# Designing a minibinder for ribosomal small subunit pseudouridine synthase A

The target is ribosomal small subunit pseudouridine synthase A from Vibrio parahaemolyticus serotype O3:K6.

Target sequence: MRLDKYLCDALGATRKQATKIIKSGEVLVDGEVQKSGSFKVPEGGVVEWDGREVGAPGPRYIMLYKPADFVCSHEDGYNPTAFVLLDEPKVENLHFAGRLDVDTTGLVLITDDGQWSHRITSPKHKCKKTYRVWLADAIQPDYVEKFAQGIELRNEREATLPAHLEIVNEAENEVLLTIVEGKYHQVKRMFAALGNKVELLHRERIGDIVLDDTLEPGDYRYLTQEEVDSVWN

Starting binder: QREERRLEELLRKAEEVYKFYLEKLKELDISEEARRLVEEGFEEYKGKPVRYLVRFYNELYAEYERERRRR

Modelled complex:
């Protein structure tokens, strides 16, 4: 990778800013001053600026607590894009690893690593997703069995794959639902097929990645290396 | 100058979300007095990161939904 591109990607600098920094002699690559933006940084090379290491512009892996009314899209419309919640450079290079509906809250994963996101979103891998659901009507005794057997949805050729329903609070009509697929509006449609209605929907888990309980709606953080690696389990 | 452009962009994002929430408030079944108080609350977050507006609205909406269900 060119050193000027390296600094653009790692620092969010413009090409002009990166060139100025490099030509000033403030940048070291593997301990040696480099004054050429065209210098090719070796794989695993250590880049320093102003006495501090500049981390490789690697793939980014972000956990966002998506609030209601933000869309998982780059396009603004009536609803603002969830990307406005990120204060990161080059947001245009990011994409969602699994989207949430506009009115759904909770865990979204954001990255610029296409292979990583594909591992999560591909139906082939049956990545588990856990939703907390508040229903309009009382939980019925046969729900656990019906979700485990699969539910026929309108305009779908096959019933849903086995899903795990856990009753959390009957008085609040609150359940946890774990599914291994991502059909359009699937959780809402599954309860609708049973004659109920989802009032609130909150995704709290994707695979082994759990929404960090220190985050509030609209907050985000980078994933830990353990969380990043867990996708491959 | 670079810092000024970043600040202007952050303020623009915050203004966009602020205006969006003001429109959302019109959709709530609340009194004009209650709406005015909430709008005054949003004013306190002018010039702050977008997430503060988001937190404030989400707390408000959660209380609104709780009260609506009790009716």
């Amino acid at each position: 990778m060119r050193l000027d591109k390296y600094l653009c990607d790692a620092l969010g600098a413009t090409r002009k800013q990166a060139t100025k920094i490099i030509k000033s002699g403030e940048v070291l690559v593997d301990g040696e001053v480099q004054k050429s933006g065209s210098f090719k940084v070796p794989e695993g090379g250590v880049v320093e600026w102003d006495g501090r290491e500049v981390g490789a512009p690697g793939p980014r892996y972000i956990m966002l607590y998506k609030p209601a009314d933000f869309v998982c899209s780059h396009e603004d419309g009536y609803n603002p894009t969830a990307f406005v919640l990120l204060d990161e450079p080059k947001v245009e290079n990011l994409h969602f690893a699994g989207r949430l509906d506009v009115d759904t809250t909770g865990l979204v994963l954001i990255t610029d690593d296409g292979q990583w996101s594909h591992r999560i979103t591909s139906p082939k891998h049956k990545c588990k997703k856990t939703y907390r659901v508040w229903l309009a009507d009382a939980i019925q005794p046969d729900y656990v069995e019906k979700f485990a057997q699969g539910i026929e949805l309108r305009n779908e050729r096959e019933a849903t794959l086995p899903a795990h329903l856990e009753i959390v609070n009957e008085a609040e009509n609150e359940v946890l639902l774990t599914i291994v697929e991502g059909k359009y509006h699937q959780v809402k449609r599954m309860f609708a097929a049973l004659g109920n209605k989802v009032e609130l929907l909150h995704r709290e888990r994707i695979g082994d990645i759990v929404l960090d309980d220190t985050l509030e709606p609209g907050d985000y953080r980078y994933l830990t290396q353990e969380e990043v690696d867990s996708v491959w389990n | 100058q670079r810092e000024e452009r970043r600040l202007e962009e952050l303020l623009r994002k915050a203004e966009e979300v602020y205006k969006f929430y003001l429109e959302k408030l019109k959709e709530l079944d609340i009194s004009e007095e209650a709406r005015r108080l909430v709008e005054e609350g949003f004013e306190e977050y002018k010039g702050k990161p977008v997430r503060y507006l988001v937190r404030f609205y989400n707390e408000l909406y959660a209380e609104y939904e709780r009260e609506r269900r009790r009716r």

All structures and binding outcomes here are computed predictions, not laboratory measurements.

## R2Y+V54I+R69N

The binder's Val54, in helix 3, rests against target Pro67, Phe70 and Pro217. Its Arg69 pairs with target Glu199, and its Arg2 has no steady partner. What happens when all three change?

Prediction: The variant is a far poorer predicted binder, with no reliable placement on the target, so the starting design remains the current lead. Isoleucine may crowd the valine's site, or the salt bridge may be missed, but the effects cannot be separated.

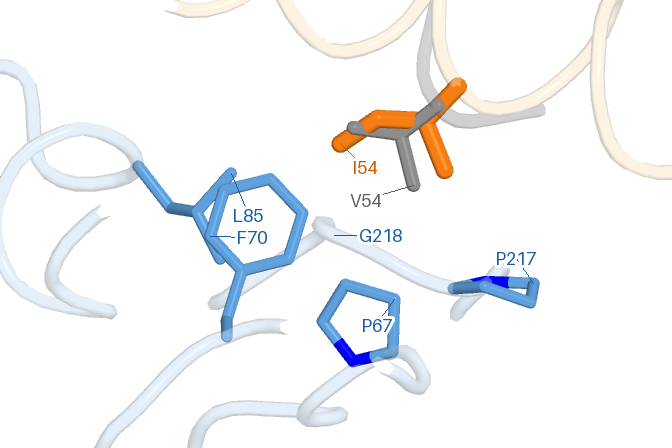
V54I is shown with target Pro67, Phe70 and Pro217, with the old side chain gray, the new one orange and target residues blue. The close-ups each come from a single predicted structure, whose polar contacts are dashed; a bond that most other predictions lack is treated as absent in the text.

## E16Q+Y18F

In binder helix 1, Glu16 lies near the similarly charged target Asp76, while Tyr18 makes no steady contact. How do glutamine and phenylalanine fare?

Prediction: This variant is predicted to bind better and becomes the current lead. Gln16 hydrogen-bonds to target Asp76 and touches Pro80, although binder Arg69 loses its salt bridge. Relief of charge repulsion is a plausible reason, but Y18F could also contribute.

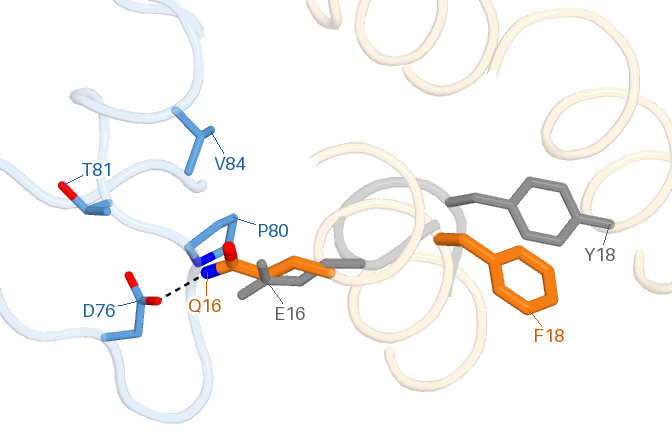
E16Q+Y18F is shown with target Asp76, Pro80, Thr81 and Val84.

## K13V+V50W+R51K

Lys13, in binder helix 1, touches target Val84 and hydrogen-bonds to the Leu86 backbone. In helix 3, Val50 meets target Val84 and Leu85, and Arg51 pairs with target Asp219. What does replacing them do?

Prediction: Predicted binding is far worse, and no dependable pose emerges. Valine cannot make lysine's hydrogen bond, and tryptophan may be too bulky at position 50.

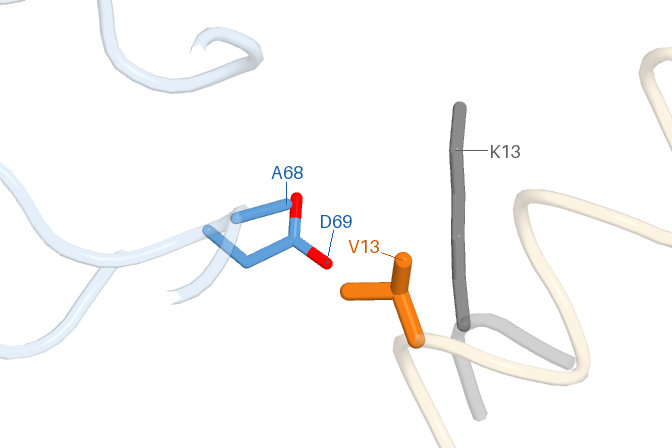
K13V is shown with target Ala68 and Asp69, with the old binder laid onto the new pose.

## A14S+R51K+N58T

Binder Ala14, in helix 1, has no steady partner, Arg51 forms a salt bridge with target Asp219, and Asn58 grazes target Pro67. What comes of these conservative mutations?

Prediction: They give a better predicted binder, now the current lead. Lys51 keeps the salt bridge and also meets target Gly218, while Ser14 and Thr58 make no steady contact. Binder Arg6 settles against target Asp87, and binder Val50 against target Phe70. A closer overall fit may explain the gain.

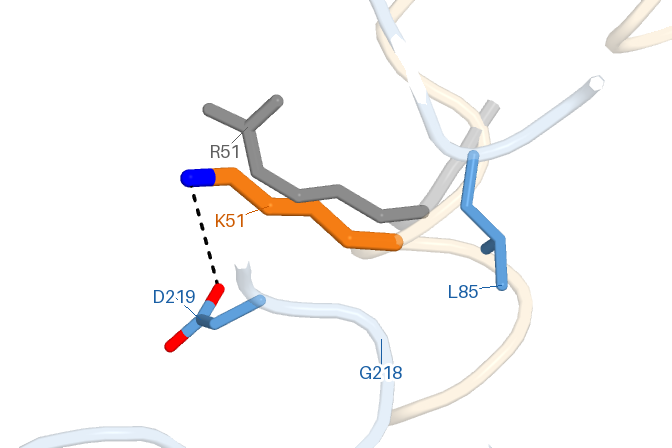
R51K is shown with target Leu85, Gly218 and Asp219.

## L7R+E44K+V50P

Binder Val50 sits against target Phe70, Val84 and Leu85. Leu7 in helix 1 and Glu44 in helix 2 lack steady target contacts. What follows from a proline and two positive side chains?

Prediction: The variant is predicted to bind slightly worse. Pro50 retains only target Val84. Binder Val17 loses target Phe70, and binder Val54 loses target Pro217. Thinner hydrophobic packing may outweigh the contacts gained by binder Arg2 and Glu27.

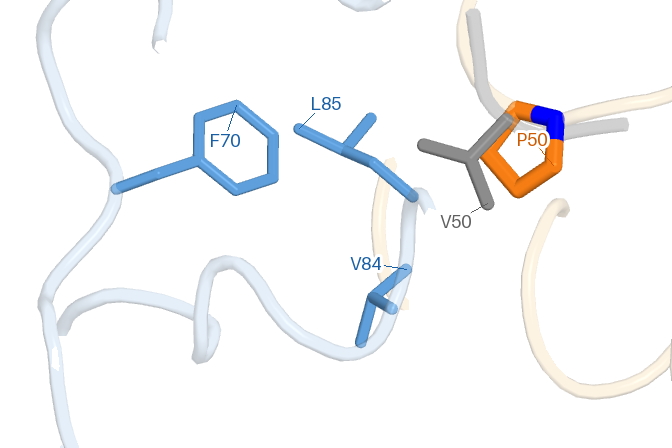
V50P is shown with target Phe70, Val84 and Leu85.

## Q16E+K51R+T58N

Binder Gln16 hydrogen-bonds to target Asp76, Lys51 engages target Gly218 and Asp219, and Thr58 has no steady partner. What if they revert to the starting residues?

Prediction: Predicted binding is about the same, and the current lead stays. Glu16 brushes target Pro80 and Val84, Arg51 keeps lysine's contacts, and Asn58 grazes target Pro217. Only A14S+Y18F separates this variant from the start, so that pair may matter more than its lack of contacts suggests.

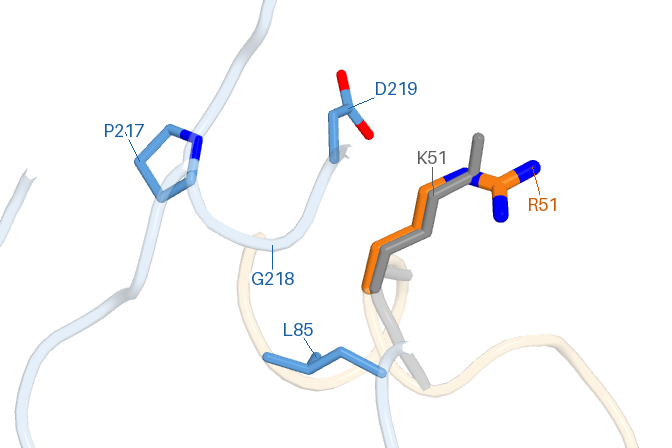
K51R is shown with target Pro217, Gly218 and Asp219.

## L7R+V50P

Binder Leu7 has no steady target contact, while Val50 touches target Phe70, Val84 and Leu85. How do their mutations fare without E44K?

Prediction: The result is a poorer predicted binder than the current lead. Pro50 again keeps only target Val84, and binder Arg6, Val17 and Lys24 lose packing. New hydrogen bonds from binder Arg2 and Lys13 to the target backbone apparently do not compensate in this setting.

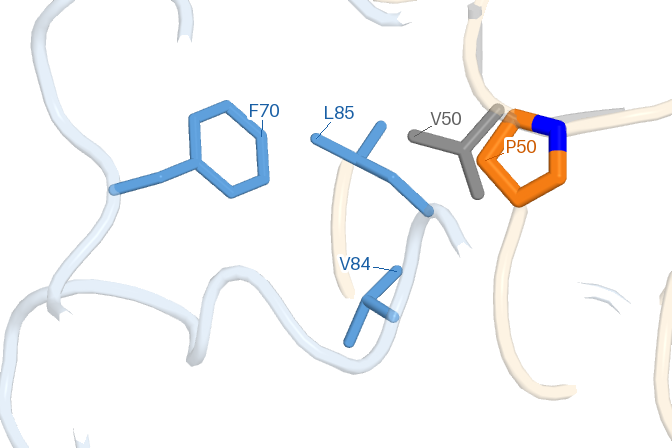
V50P appears beside target Phe70, Val84 and Leu85.

## K13W+Y21W

In binder helix 1, Lys13 holds target Val84 and the Leu86 backbone, and Tyr21 just reaches target Phe70. What does tryptophan do at both positions?

Prediction: The variant is predicted to bind far worse and cannot be placed with confidence. Losing lysine's hydrogen bond, adding two bulky rings, or both could be responsible.

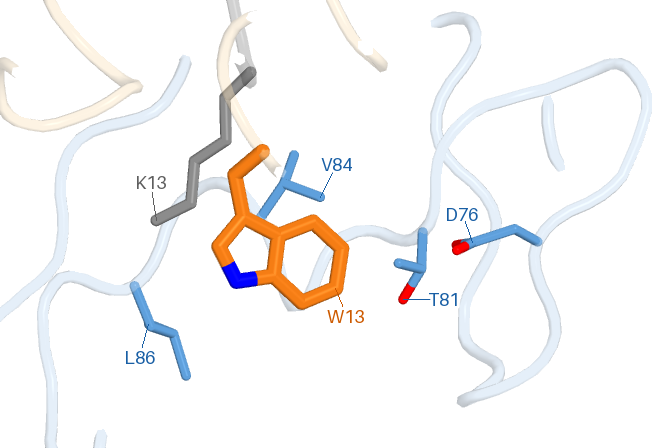
K13W is shown with target Asp76, Thr81, Val84 and Leu86.

## E23Y+K51Y

Binder Glu23, in helix 1, skims target Tyr78, while Lys51 touches target Gly218 and pairs with Asp219. What if both become tyrosine?

Prediction: A far poorer predicted binder results, with no trustworthy pose. Neutral tyrosine cannot form the salt bridge to target Asp219, a likely cost, though E23Y may share the blame.

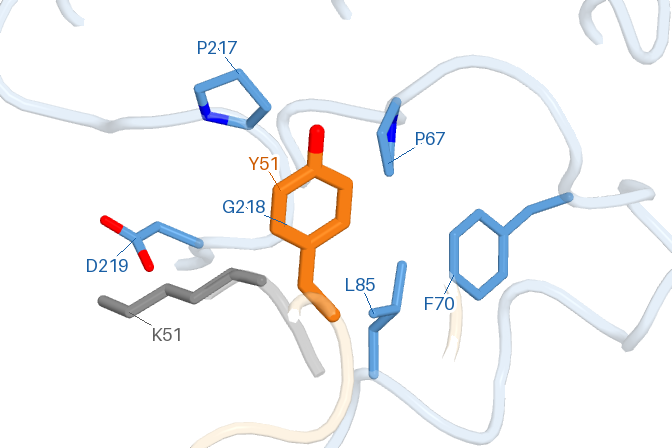
K51Y is shown with target Leu85, Gly218 and Asp219.

## L7R+F42L+V50P

Neither binder Leu7 nor Phe42, in helix 2, steadily contacts the target, whereas Val50 meets target Phe70, Val84 and Leu85. How does this combination fare?

Prediction: It is predicted to bind slightly better and becomes the current lead. Pro50 only brushes target Val84 and Leu85, and Arg7 and Leu42 have no steady partners. Since L7R+V50P alone is predicted to bind worse, F42L makes the difference here. Target contacts do not explain why, but leucine may adjust how the binder's helices fit together.

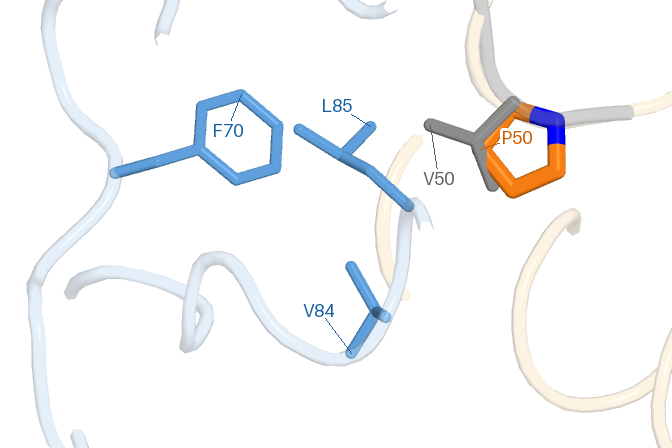
V50P is drawn with target Phe70, Val84 and Leu85.

## Q16E+Y52D+T58Q

Binder Gln16 hydrogen-bonds to target Asp76. In helix 3, Tyr52 has no steady partner and Thr58 now lies against target Pro217. What is the effect of changing them together?

Prediction: The variant is predicted to bind worse. Glu16 loses the hydrogen bond and grazes target Pro80, Thr81 and Val84. Gln58 retains target Pro217, and Asp52 makes no steady contact. Extra negative charge may suit this acidic site poorly, although Q16E is tolerated in an earlier combination.

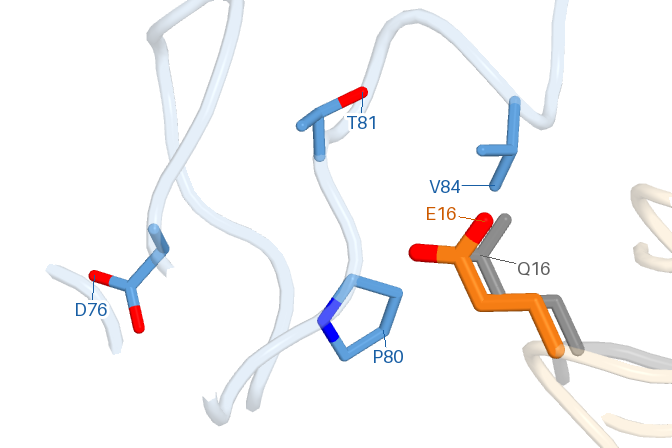
Q16E is shown with target Asp76, Pro80, Thr81 and Val84.

## E27A+L42F+K51R

Binder Glu27, in helix 1, hydrogen-bonds to target Tyr78, Leu42 has no steady target contact, and Lys51 pairs with target Asp219. What do an alanine and two reversions bring?

Prediction: This is a far poorer predicted binder. Ala27 and Phe42 have no steady partners, and binder Val17 and Val54 lose packing. Arg51 keeps the salt bridge and adds packing, so the missing hydrogen bond or the return of Phe42 alongside Pro50 seems the likelier cause.

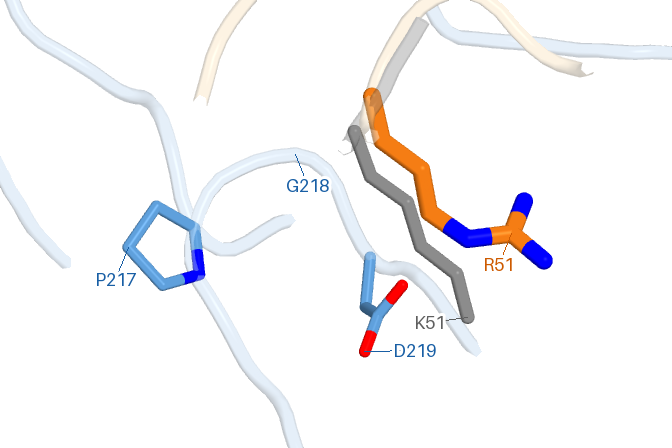
K51R appears beside target Pro217, Gly218 and Asp219.

## K13I+Q16H

Binder Lys13 engages target Val84 and the Leu86 backbone, and Gln16 bonds to target Asp76. How do isoleucine and histidine compare?

Prediction: Together they make a poorer predicted binder. Ile13 touches target Val84 and His16 touches target Pro80, but both hydrogen bonds disappear. Binder Arg6, Glu27 and Lys51 also lose polar links, which probably outweighs the restored salt bridge of binder Arg69.

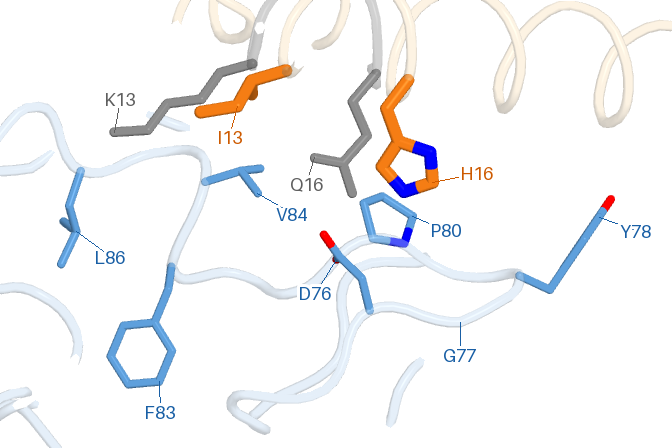
K13I+Q16H is shown with target Asp76, Pro80, Val84 and Leu86.

## R5E+K13L

In binder helix 1, Arg5 has no steady partner, while Lys13 contacts target Val84 and the Leu86 backbone. What happens with glutamate and leucine?

Prediction: The variant is predicted to bind worse. Glu5 makes no steady contact, and Leu13 keeps target Val84 but cannot supply the hydrogen bond. Binder Gln16, Glu27 and Lys51 lose their polar links too. Lys13 may help align the interface, though it is never changed alone.

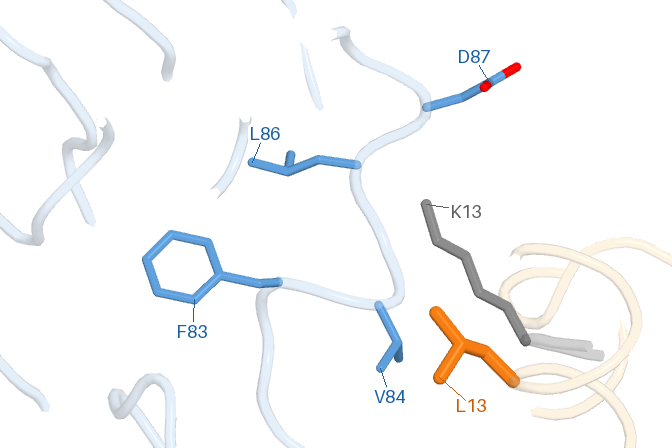
K13L is shown with target Phe83, Val84, Leu86 and Asp87.

## What does this target want from a binder?

The best design carries L7R+A14S+E16Q+Y18F+F42L+V50P+R51K+N58T. It is a far better predicted binder than the start, with a confidently modelled interface.

Final binder: QREERRREELLRKSEQVFKFYLEKLKELDISEEARRLVEEGLEEYKGKPPKYLVRFYTELYAEYERERRRR

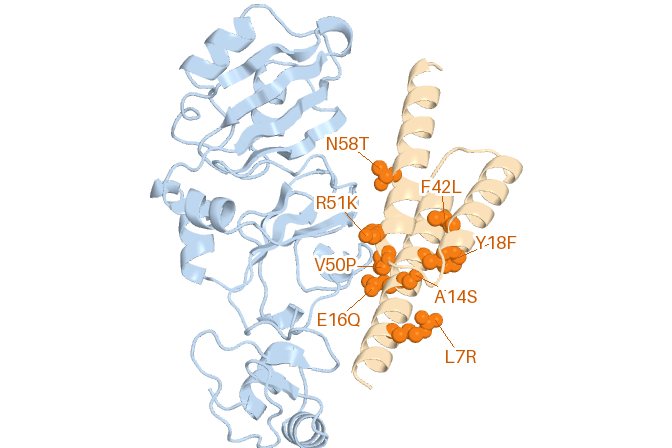
The final complex shows the target in pale blue and the binder in pale orange, with side chains that differ from the start as orange spheres.

The predictions favor a hydrophobic center built from binder helices 1 and 3. Compact Val17 meets target Phe70, Val54 fits against target Pro67, Phe70 and Pro217, and aromatic Phe20 covers target Asp69, Tyr78, Asn79 and Pro80. Binder Thr58 adds contact with target Pro217.

Around that center, they favor positive binder side chains facing target acids: Arg6 with Asp87, Lys24 with Asp69, lysine or arginine at 51 with Asp219, and Arg55 with Glu216 and Asp219. Hydrogen bonds run from binder Lys13, Gln16 and Glu27 to the target's Leu86 backbone, Asp76 and Tyr78, respectively. With Arg7 and Pro50 in the binder, leucine is favored over phenylalanine at 42.

The predictions disfavor variants with hydrophobic replacements for binder Lys13, large aromatics at 21, 50 or 51, isoleucine at 54, or alanine at 27. Each of these mutations comes with others, so its individual cost remains an inference.